Sequence changes in a 91-residue minibinder against a Papaver S-protein homolog

The surface covered by the binder combines an exposed strand and its following loop, a second loop with alternating charged and hydrophobic residues, a short acidic and aromatic helix, and part of a hydrophobic N-terminal helix. The target is the S-protein homolog from Papaver. Such proteins are generally secreted, so the N-terminal helix may belong to a signal peptide that is absent from the mature form. All structures and binding effects described here are calculated, not measured.

Target sequence: MMIVSRKLKCLSLFSSMVVFAVLATECSSQRTVPLGSWDPVHVSVANDISEGVELHIHCRSKEDDLGEHTLTYGNQFDWKFRIDLFVRTLFSCNMSWTDVDGKLVRGGYAMYNAERDWYRCENQCHFSVRKDCVYGYFKAKDAFECVYRFPGKAD

Starting binder sequence: NEENEEIDVEELREFMKRPEFKKLQKEMIKEFEKIKKKNPNLDEDKVRHAGSFFGQQLLRIFAAFKKGKISLKEAIDALRLKAKSALKMLQ

Here is the predicted structure of the unmutated complex.
Amino acid sequence: MMIVSRKLKCLSLFSSMVVFAVLATECSSQRTVPLGSWDPVHVSVANDISEGVELHIHCRSKEDDLGEHTLTYGNQFDWKFRIDLFVRTLFSCNMSWTDVDGKLVRGGYAMYNAERDWYRCENQCHFSVRKDCVYGYFKAKDAFECVYRFPGKAD
Amino acid sequence: NEENEEIDVEELREFMKRPEFKKLQKEMIKEFEKIKKKNPNLDEDKVRHAGSFFGQQLLRIFAAFKKGKISLKEAIDALRLKAKSALKMLQ
């Protein structure tokens, strides 16, 4: 607890003179630093489209295929992972459903990309799939915002 | 389990004194200065978050290096990748 607070204070102290974690260790008075207790990134993708609509989703990274899933309305698909040390961690998901008018909707989105998403959600990255968009949770706003508009949906 | 591991600060400081790390540090500073020139109103919250990201990855990579799971070169290459990712968060 105290080490995390001191790291944040030291990083703020040097925000205009970037030497990220190096300066944080120089500010620490403790002999050890815990590696981390909240490391796993948790991604969730909820089907919030419409009653009676099933969302088909298939997510994968270069190293992990999470399989095909069919989600009934109000259910979600989740996974947890640690950011890869040697390659960029990227999960891409293909999504599809048949809309209430019988038309097939398809989309593909990079559901997790640390370079894009760390500021938005850090390690709690929640998504709500709706008729028009995939909505992503923004931690600082405590709100969902459209991050990917499905093809053929309103501008 | 990484959540129960602790990093010895003095050992980390010694690692950070290695020439290979110092070179990476200089590269990171140079790139950050370029970003600041292009973005004079750079969001300090973004800088803090990017720093937190890199710091966490540094601890994880150092832990792997100390355990003998990766070589020094592998550790520096991994750190260079994480530095690039952290800097991209600012752009």

In the starting model, the binder's N-terminal segment runs along the target's Thr32, Val33 and Leu35. Its helix 3 crosses Ile83, Leu85, Trp118 and Tyr119, while helix 4 covers Phe86 and Glu115. The starting binder is the first parent sequence; a design replaces it only when predicted to be better. Changed positions always belong to the binder.

Design 1. The changes are glutamate 2 to methionine, glutamate 33 to threonine and valine 47 to leucine. Glu2, in the N-terminal loop, rests on the target's Leu35 and forms a salt bridge with Arg82. Glu33 has no steady target contact, and Val47 only grazes Ser15 and Phe20. The combination is predicted to be deleterious, and the parent sequence is kept. The model gives no reliable placement, so new contacts cannot be read. Methionine's lack of charge opposite Arg82 may contribute.

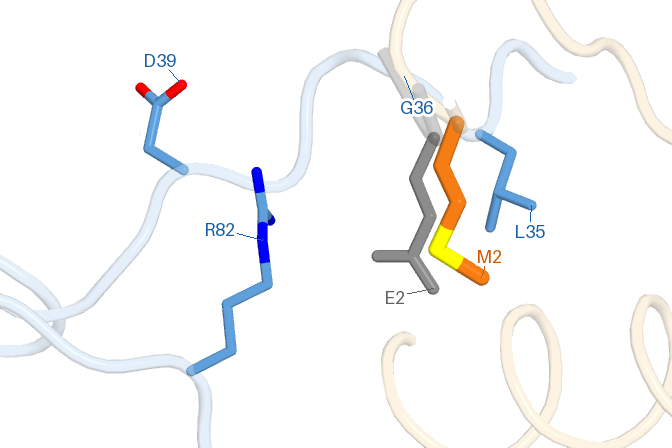
Close-up of glutamate 2 to methionine, with the old side chain gray, the new one orange and target residues Leu35, Gly36, Asp39 and Arg82 blue. Only one of the repeated predictions is pictured each time, with dashes for its possible hydrogen bonds; the discussion ignores those that don't recur across predictions.

Design 2. Here glutamate 6 becomes glutamine, histidine 49 tryptophan, and methionine 89 isoleucine. Glu6 hydrogen-bonds to the target's Thr32. His49, in helix 3, lies against Tyr119 and Glu122, hydrogen-bonds to Glu122, and bonds to Trp118 through its own backbone. Met89, in helix 4, covers Glu115 and Trp118. Predicted binding is reduced, leaving the parent sequence in place. The new interface is not resolved with confidence. Tryptophan's greater bulk at position 49 is one possible cause, but the three effects cannot be separated.

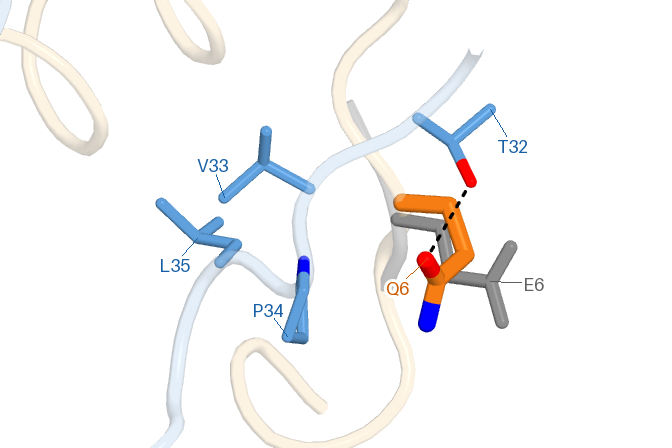
Close-up of glutamate 6 to glutamine beside target residues Thr32, Val33, Pro34 and Leu35.

Design 3. Glutamate 2 to leucine is combined with leucine 58 to methionine and isoleucine 61 to tyrosine. Glu2 again starts with its Leu35 contact and Arg82 salt bridge. In helix 3, Leu58 lightly meets the target's Ala21 and Ile61 rests on Leu85. The design scores far below the parent sequence, which is retained. Its contacts remain undetermined. Leucine, being uncharged, cannot replace the salt bridge, a plausible but unisolated part of the loss.

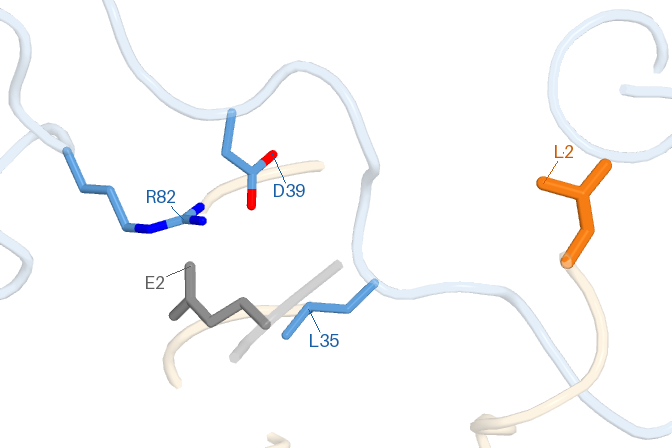
Close-up of glutamate 2 to leucine, laid onto the earlier design's pose, with target residues Leu35, Asp39 and Arg82.

Design 4. The changes are glutamate 33 to tyrosine, aspartate 43 to tryptophan and lysine 82 to leucine. Glu33 is away from the target and Asp43 makes slight contact with Tyr119. Lys82, in helix 4, rests on Leu85 and hydrogen-bonds to the backbone of Asp84. The modelled interaction gets much weaker, so the parent sequence continues. No dependable set of new contacts emerges. Leucine's nonpolar side chain cannot make the lysine's hydrogen bond, which may explain some of the drop.

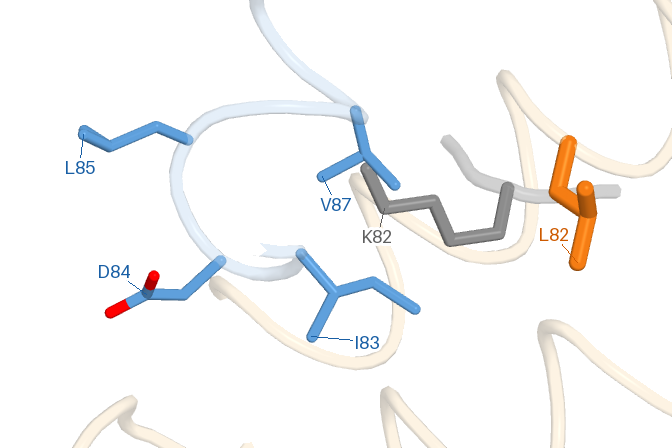
Close-up of lysine 82 to leucine near target residues Ile83, Asp84, Leu85 and Val87.

Design 5. Glutamate 5 becomes valine, isoleucine 7 tyrosine, and glutamine 25 isoleucine. Glu5 and Ile7 pair backbone to backbone with the target's Leu35 and Val33, respectively; Glu5 also rests on Leu35. Gln25, in helix 2, lightly touches Val19 and Val22. This design is predicted to be deleterious and is not carried forward. Its binding position is uncertain. The earlier contacts do not explain the result, because the main bonds at positions 5 and 7 involve backbone rather than side chains.

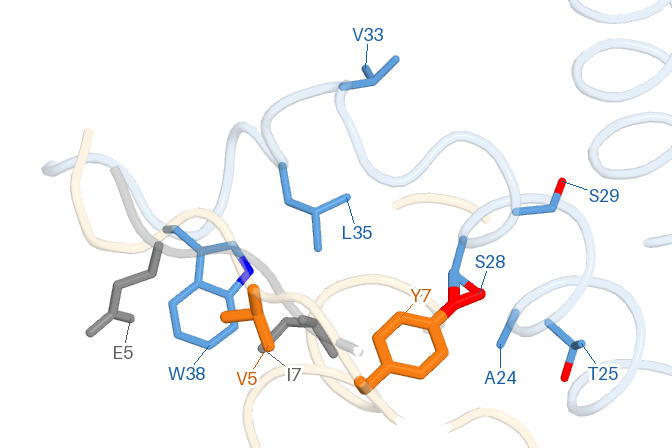
Close-up of isoleucine 7 to tyrosine and glutamate 5 to valine, with target residues Ala24, Thr25, Ser28, Ser29, Val33, Leu35 and Trp38.

Design 6. Valine 9 to glycine, valine 47 to tyrosine and leucine 59 to tryptophan are made together. Val9, at the start of helix 1, pairs by backbone with the target's Arg31 and rests on Arg31 and Thr32. Val47 touches Ser15 and Phe20 lightly, as Leu59 does Val33, Pro34 and Leu35. The design scores below the parent sequence, which remains the reference. The replacement contacts are unclear. Glycine has no side chain to cover Arg31 and Thr32, a likely handicap.

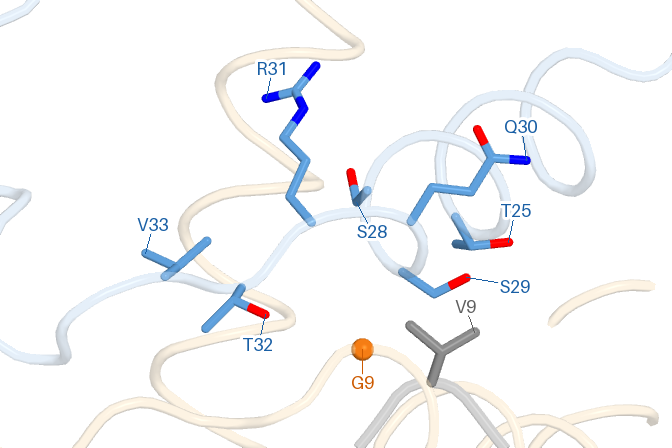
Close-up of valine 9 to glycine among target residues Thr25, Ser28, Ser29, Gln30, Arg31, Thr32 and Val33.

Design 7. This set comprises glutamate 2 to lysine, phenylalanine 32 to isoleucine and lysine 88 to arginine. Glu2 bridges to the target's Arg82 and rests on Leu35. Phe32 grazes the N-terminal helix from Ser15 to Val18, while Lys88 forms a salt bridge with Glu115 despite lying near Arg88. Predicted binding is reduced, and the parent sequence is unchanged. The model does not settle on a trustworthy interface. Lysine at position 2 would probably repel Arg82, whereas position 88 keeps its positive charge.

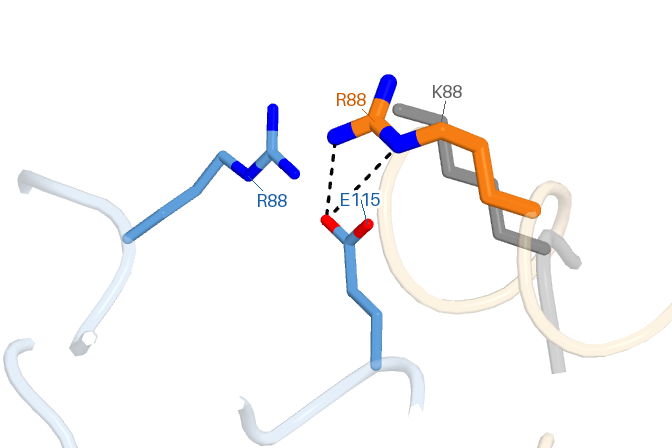
Close-up of lysine 88 to arginine beside target residues Arg88 and Glu115.

Design 8. Glutamate 5 to lysine is paired with leucine 12 to proline. Glu5 makes its backbone bond to the target's Leu35 and rests on that residue; Leu12, within helix 1, sits against Thr25. The pair is predicted to be deleterious, so the parent sequence stands. Its new contacts cannot be assigned. Proline tends to disrupt helices, making leucine 12 to proline a reasonable suspect, though neither change is tested alone.

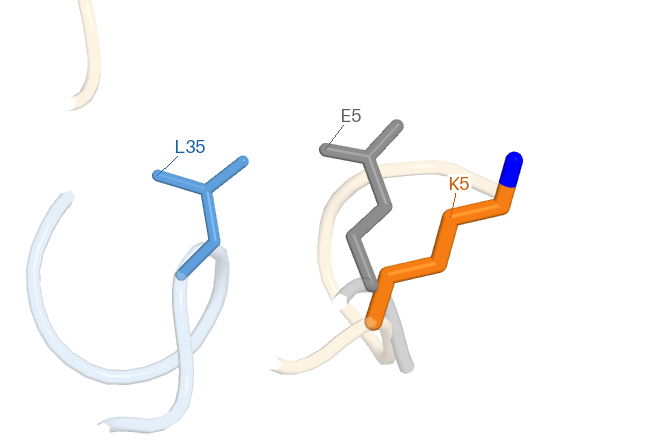
Close-up of glutamate 5 to lysine beside target residue Leu35.

Design 9. The three changes are glutamate 3 to tyrosine, aspartate 43 to threonine and methionine 89 to lysine. Glu3 lightly touches the target's Gly36 and Ser37, Asp43 does the same at Tyr119, and Met89 rests on Glu115 and Trp118. The modelled interaction becomes far weaker, and the parent sequence is retained. No firm interface can be described. Charged lysine may suit Trp118 less well than methionine, but nearby Glu115 could favor it, so the cause stays open.

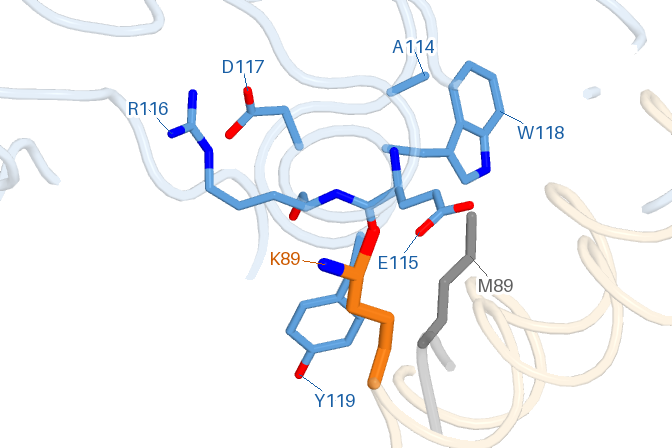
Close-up of methionine 89 to lysine, with target residues Ala114, Glu115, Arg116, Asp117, Trp118 and Tyr119.

Design 10. Alanine 64 becomes methionine in helix 3, and glutamate 74 becomes lysine in helix 4. Neither old residue has a steady target contact. The pair is predicted to be beneficial and becomes the new parent sequence. Met64 and Lys74 both now rest on the target's Phe86, although Met16 loses its contact with Val22. The larger nonpolar side chain at position 64 probably helps cover Phe86; the separate contribution of Lys74 is unknown.

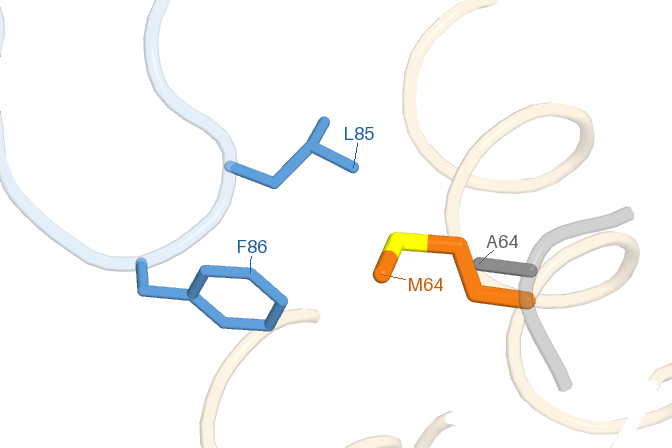
Close-up of alanine 64 to methionine beside target residues Leu85 and Phe86.

Design 11. Glutamate 44 to alanine, alanine 63 to valine and isoleucine 70 to leucine are introduced. Glu44 has no steady contact, Ala63 brushes the target's Leu35, and Ile70 lies against Phe86. The design scores below its parent sequence and is set aside. Val63 gains a fuller contact with Leu35 and Leu70 keeps Phe86, but Met64 shifts from Phe86 to Leu85, Lys74 leaves Phe86, and Arg60 leaves Leu35. Reduced nonpolar cover over Phe86 may outweigh the gain at Leu35.

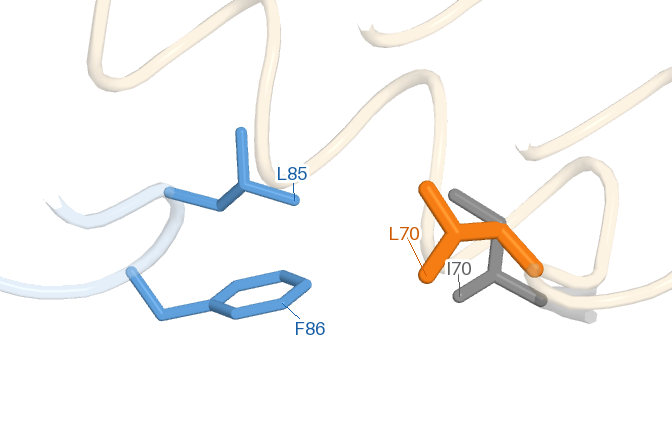
Close-up of isoleucine 70 to leucine beside target residues Leu85 and Phe86.

Design 12. Glutamate 2 to glutamine, arginine 13 to glutamate and arginine 60 to glutamine change three polar positions. In the parent sequence, Glu2 rests on the target's Leu35, bridges to Arg82 and pairs by backbone with Gly36. Arg13 sits against Thr25; Arg60 covers Leu35, Trp38 and Leu85 and hydrogen-bonds to the backbone of Ile83. Predicted binding is reduced, with no change of parent. Gln2 merely brushes Gly36, Glu13 faces Glu26, and Gln60 keeps its neighbors but bonds to the backbone of Leu35 instead. Met16 regains Val22, and Ala63 meets Leu35. Lost attraction at Arg82 and like charges at Glu26 offer a likely explanation.

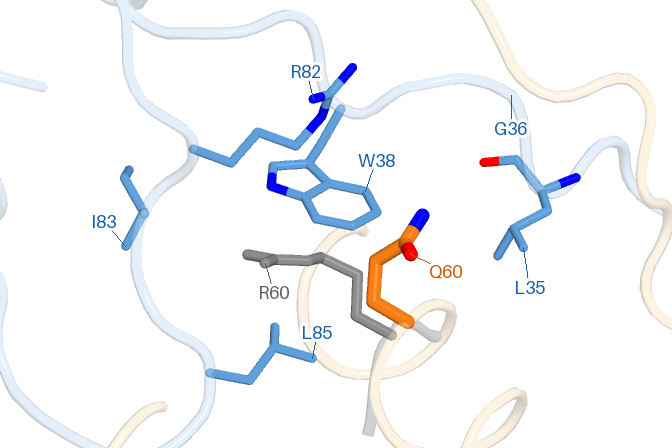
Close-up of arginine 60 to glutamine with target residues Leu35, Gly36, Trp38, Arg82, Ile83 and Leu85.

Design 13. Valine 9 becomes isoleucine, glutamine 56 arginine, and glutamine 57 methionine. Val9 pairs by backbone with the target's Arg31 and covers Arg31 and Thr32. Gln56 rests on Trp118, while Gln57 lightly touches Ile83 and Leu85. The modelled interaction gets stronger, and this design becomes the parent sequence. Ile9 keeps its contacts and adds Cys27, Arg56 stays on Trp118, and Met57 settles on Ile83. Elsewhere, Asp45 gains Tyr119, Arg60 gains Arg82, and Lys82 gains a hydrogen bond to the backbone of Val87. Added nonpolar surface at positions 9 and 57 may help.

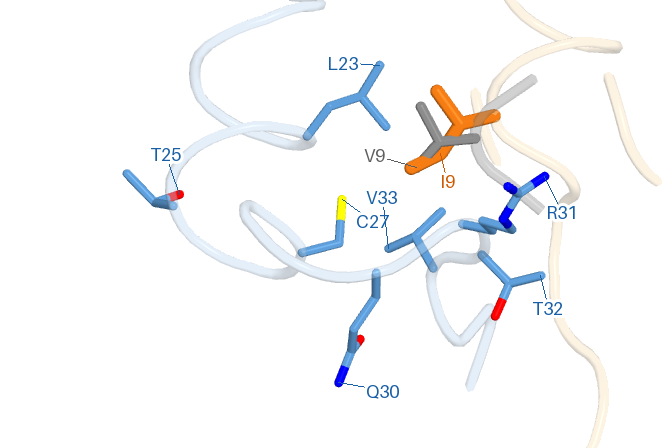
Close-up of valine 9 to isoleucine among target residues Leu23, Thr25, Cys27, Gln30, Arg31, Thr32 and Val33.

Design 14. The changes are isoleucine 7 to threonine, lysine 46 to arginine and arginine 56 to lysine. Ile7 pairs by backbone with the target's Val33 and rests on it; Lys46 covers Tyr119, and Arg56 covers Trp118. The combination is predicted to be neutral, so the parent sequence is kept. Thr7 retains the backbone pairing but not the side contact, Arg46 stays on Tyr119, and Lys56 reaches Trp38 as well as Trp118. Ile9 also gains Thr25. Preserved positive charge at positions 46 and 56 fits the small overall effect.

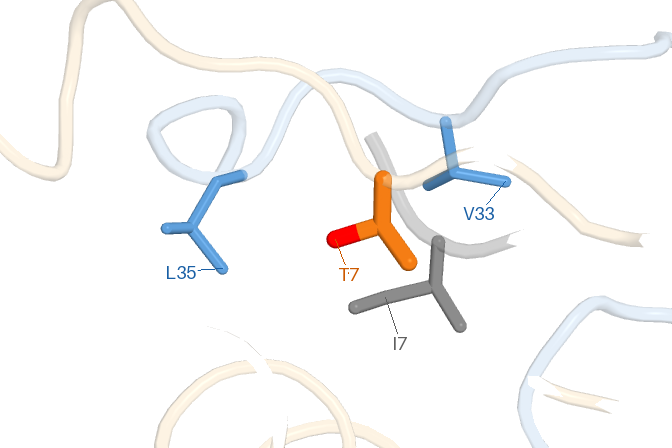
Close-up of isoleucine 7 to threonine beside target residues Val33 and Leu35.

Design 15. Methionine 16 to tryptophan, serine 52 to valine and lysine 84 to glutamate are combined. Met16 and Ser52 have no steady target contact in the parent sequence; Lys84 lightly meets the target's Arg88. The design is predicted to be beneficial and replaces its parent. Trp16 now lies against Val18 and Val22, Val52 only skims Trp118, and Glu84 forms a salt bridge with Arg88. Arg56 also hydrogen-bonds to Asn123, while Leu59 gains Leu35 and Trp38. The charge reversal at position 84 plausibly turns repulsion into attraction, though its share of the gain is not isolated.

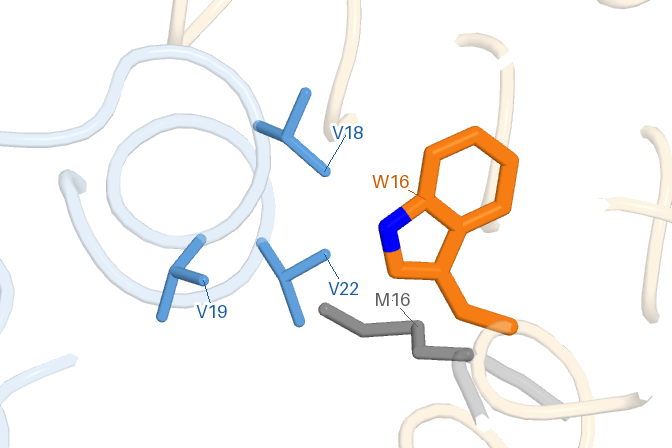
Close-up of methionine 16 to tryptophan beside target residues Val18, Val19 and Val22.

Design 16. Glutamate 10 to aspartate, in helix 1, accompanies lysine 67 to arginine, in helix 3. Neither old residue has a steady contact with the target. Predicted binding is essentially unchanged, and the parent sequence is kept. Neither new residue gains a steady contact. Both changes preserve charge away from the main interface, consistent with little effect.

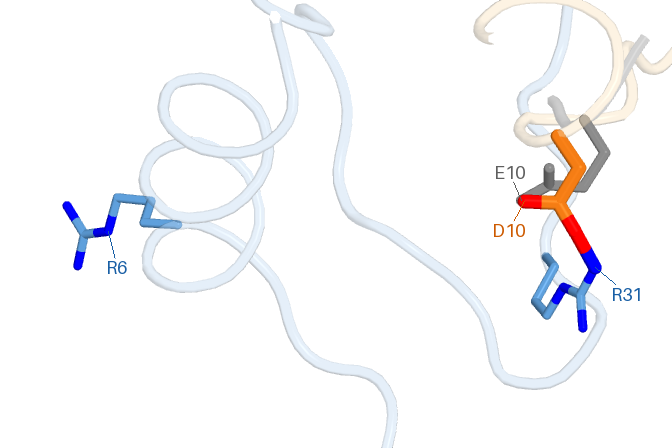
Close-up of glutamate 10 to aspartate, with target residues Arg6 and Arg31.

The best design overall is therefore Design 15, which is predicted to bind far better than the starting binder.

Final binder sequence: NEENEEIDIEELREFWKRPEFKKLQKEMIKEFEKIKKKNPNLDEDKVRHAGVFFGRMLLRIFAMFKKGKISLKKAIDALRLKAESALKMLQ

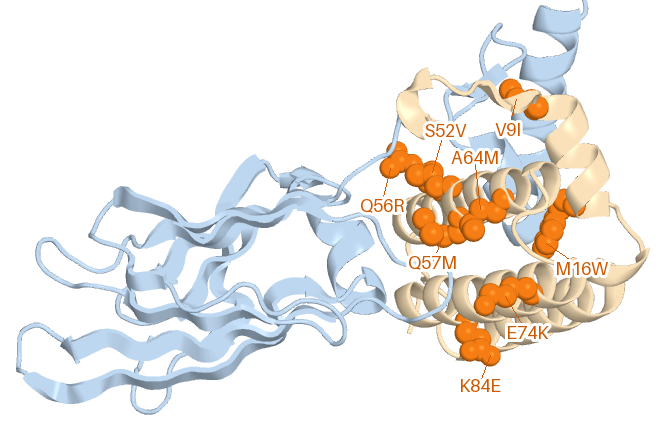
The whole final complex, with the target pale blue, the binder pale orange, and side chains that differ from the start shown as orange spheres.

What this target wants from a binder, according to the predictions, is an edge strand, complementary charges and nonpolar cover. Along Arg31 to Leu35, positions 5, 7 and 9 supply backbone pairing. Isoleucine at 9 belongs to an improved combination and glycine to a weaker one; at 7, threonine is tolerated within a neutral set, while tyrosine appears in a poorer one.

Charge matters around the target's arginines. Glutamate at 2 faces Arg82, and every combination replacing it is predicted to be worse, whether with methionine, leucine, lysine or glutamine. Glutamate at 84 suits Arg88. Lysine at 82 serves the Asp84 loop, and its replacement by leucine accompanies a large loss.

Phe86 favors nonpolar cover from methionine 64 and isoleucine 70, with lysine 74 also resting there. Methionine 57 suits Ile83, and tryptophan 16 suits the N-terminal helix, if that helix is present. Near Trp118, arginine 56 and methionine 89 are favored; lysine at 56 appears tolerable, but isoleucine or lysine at 89 occurs only in weaker sets.

The predictions advise against removing charge opposite Arg82, placing acid beside Glu26, or putting proline within helix 1. Most changes were tested together, so these are preferences to examine singly, not established rules.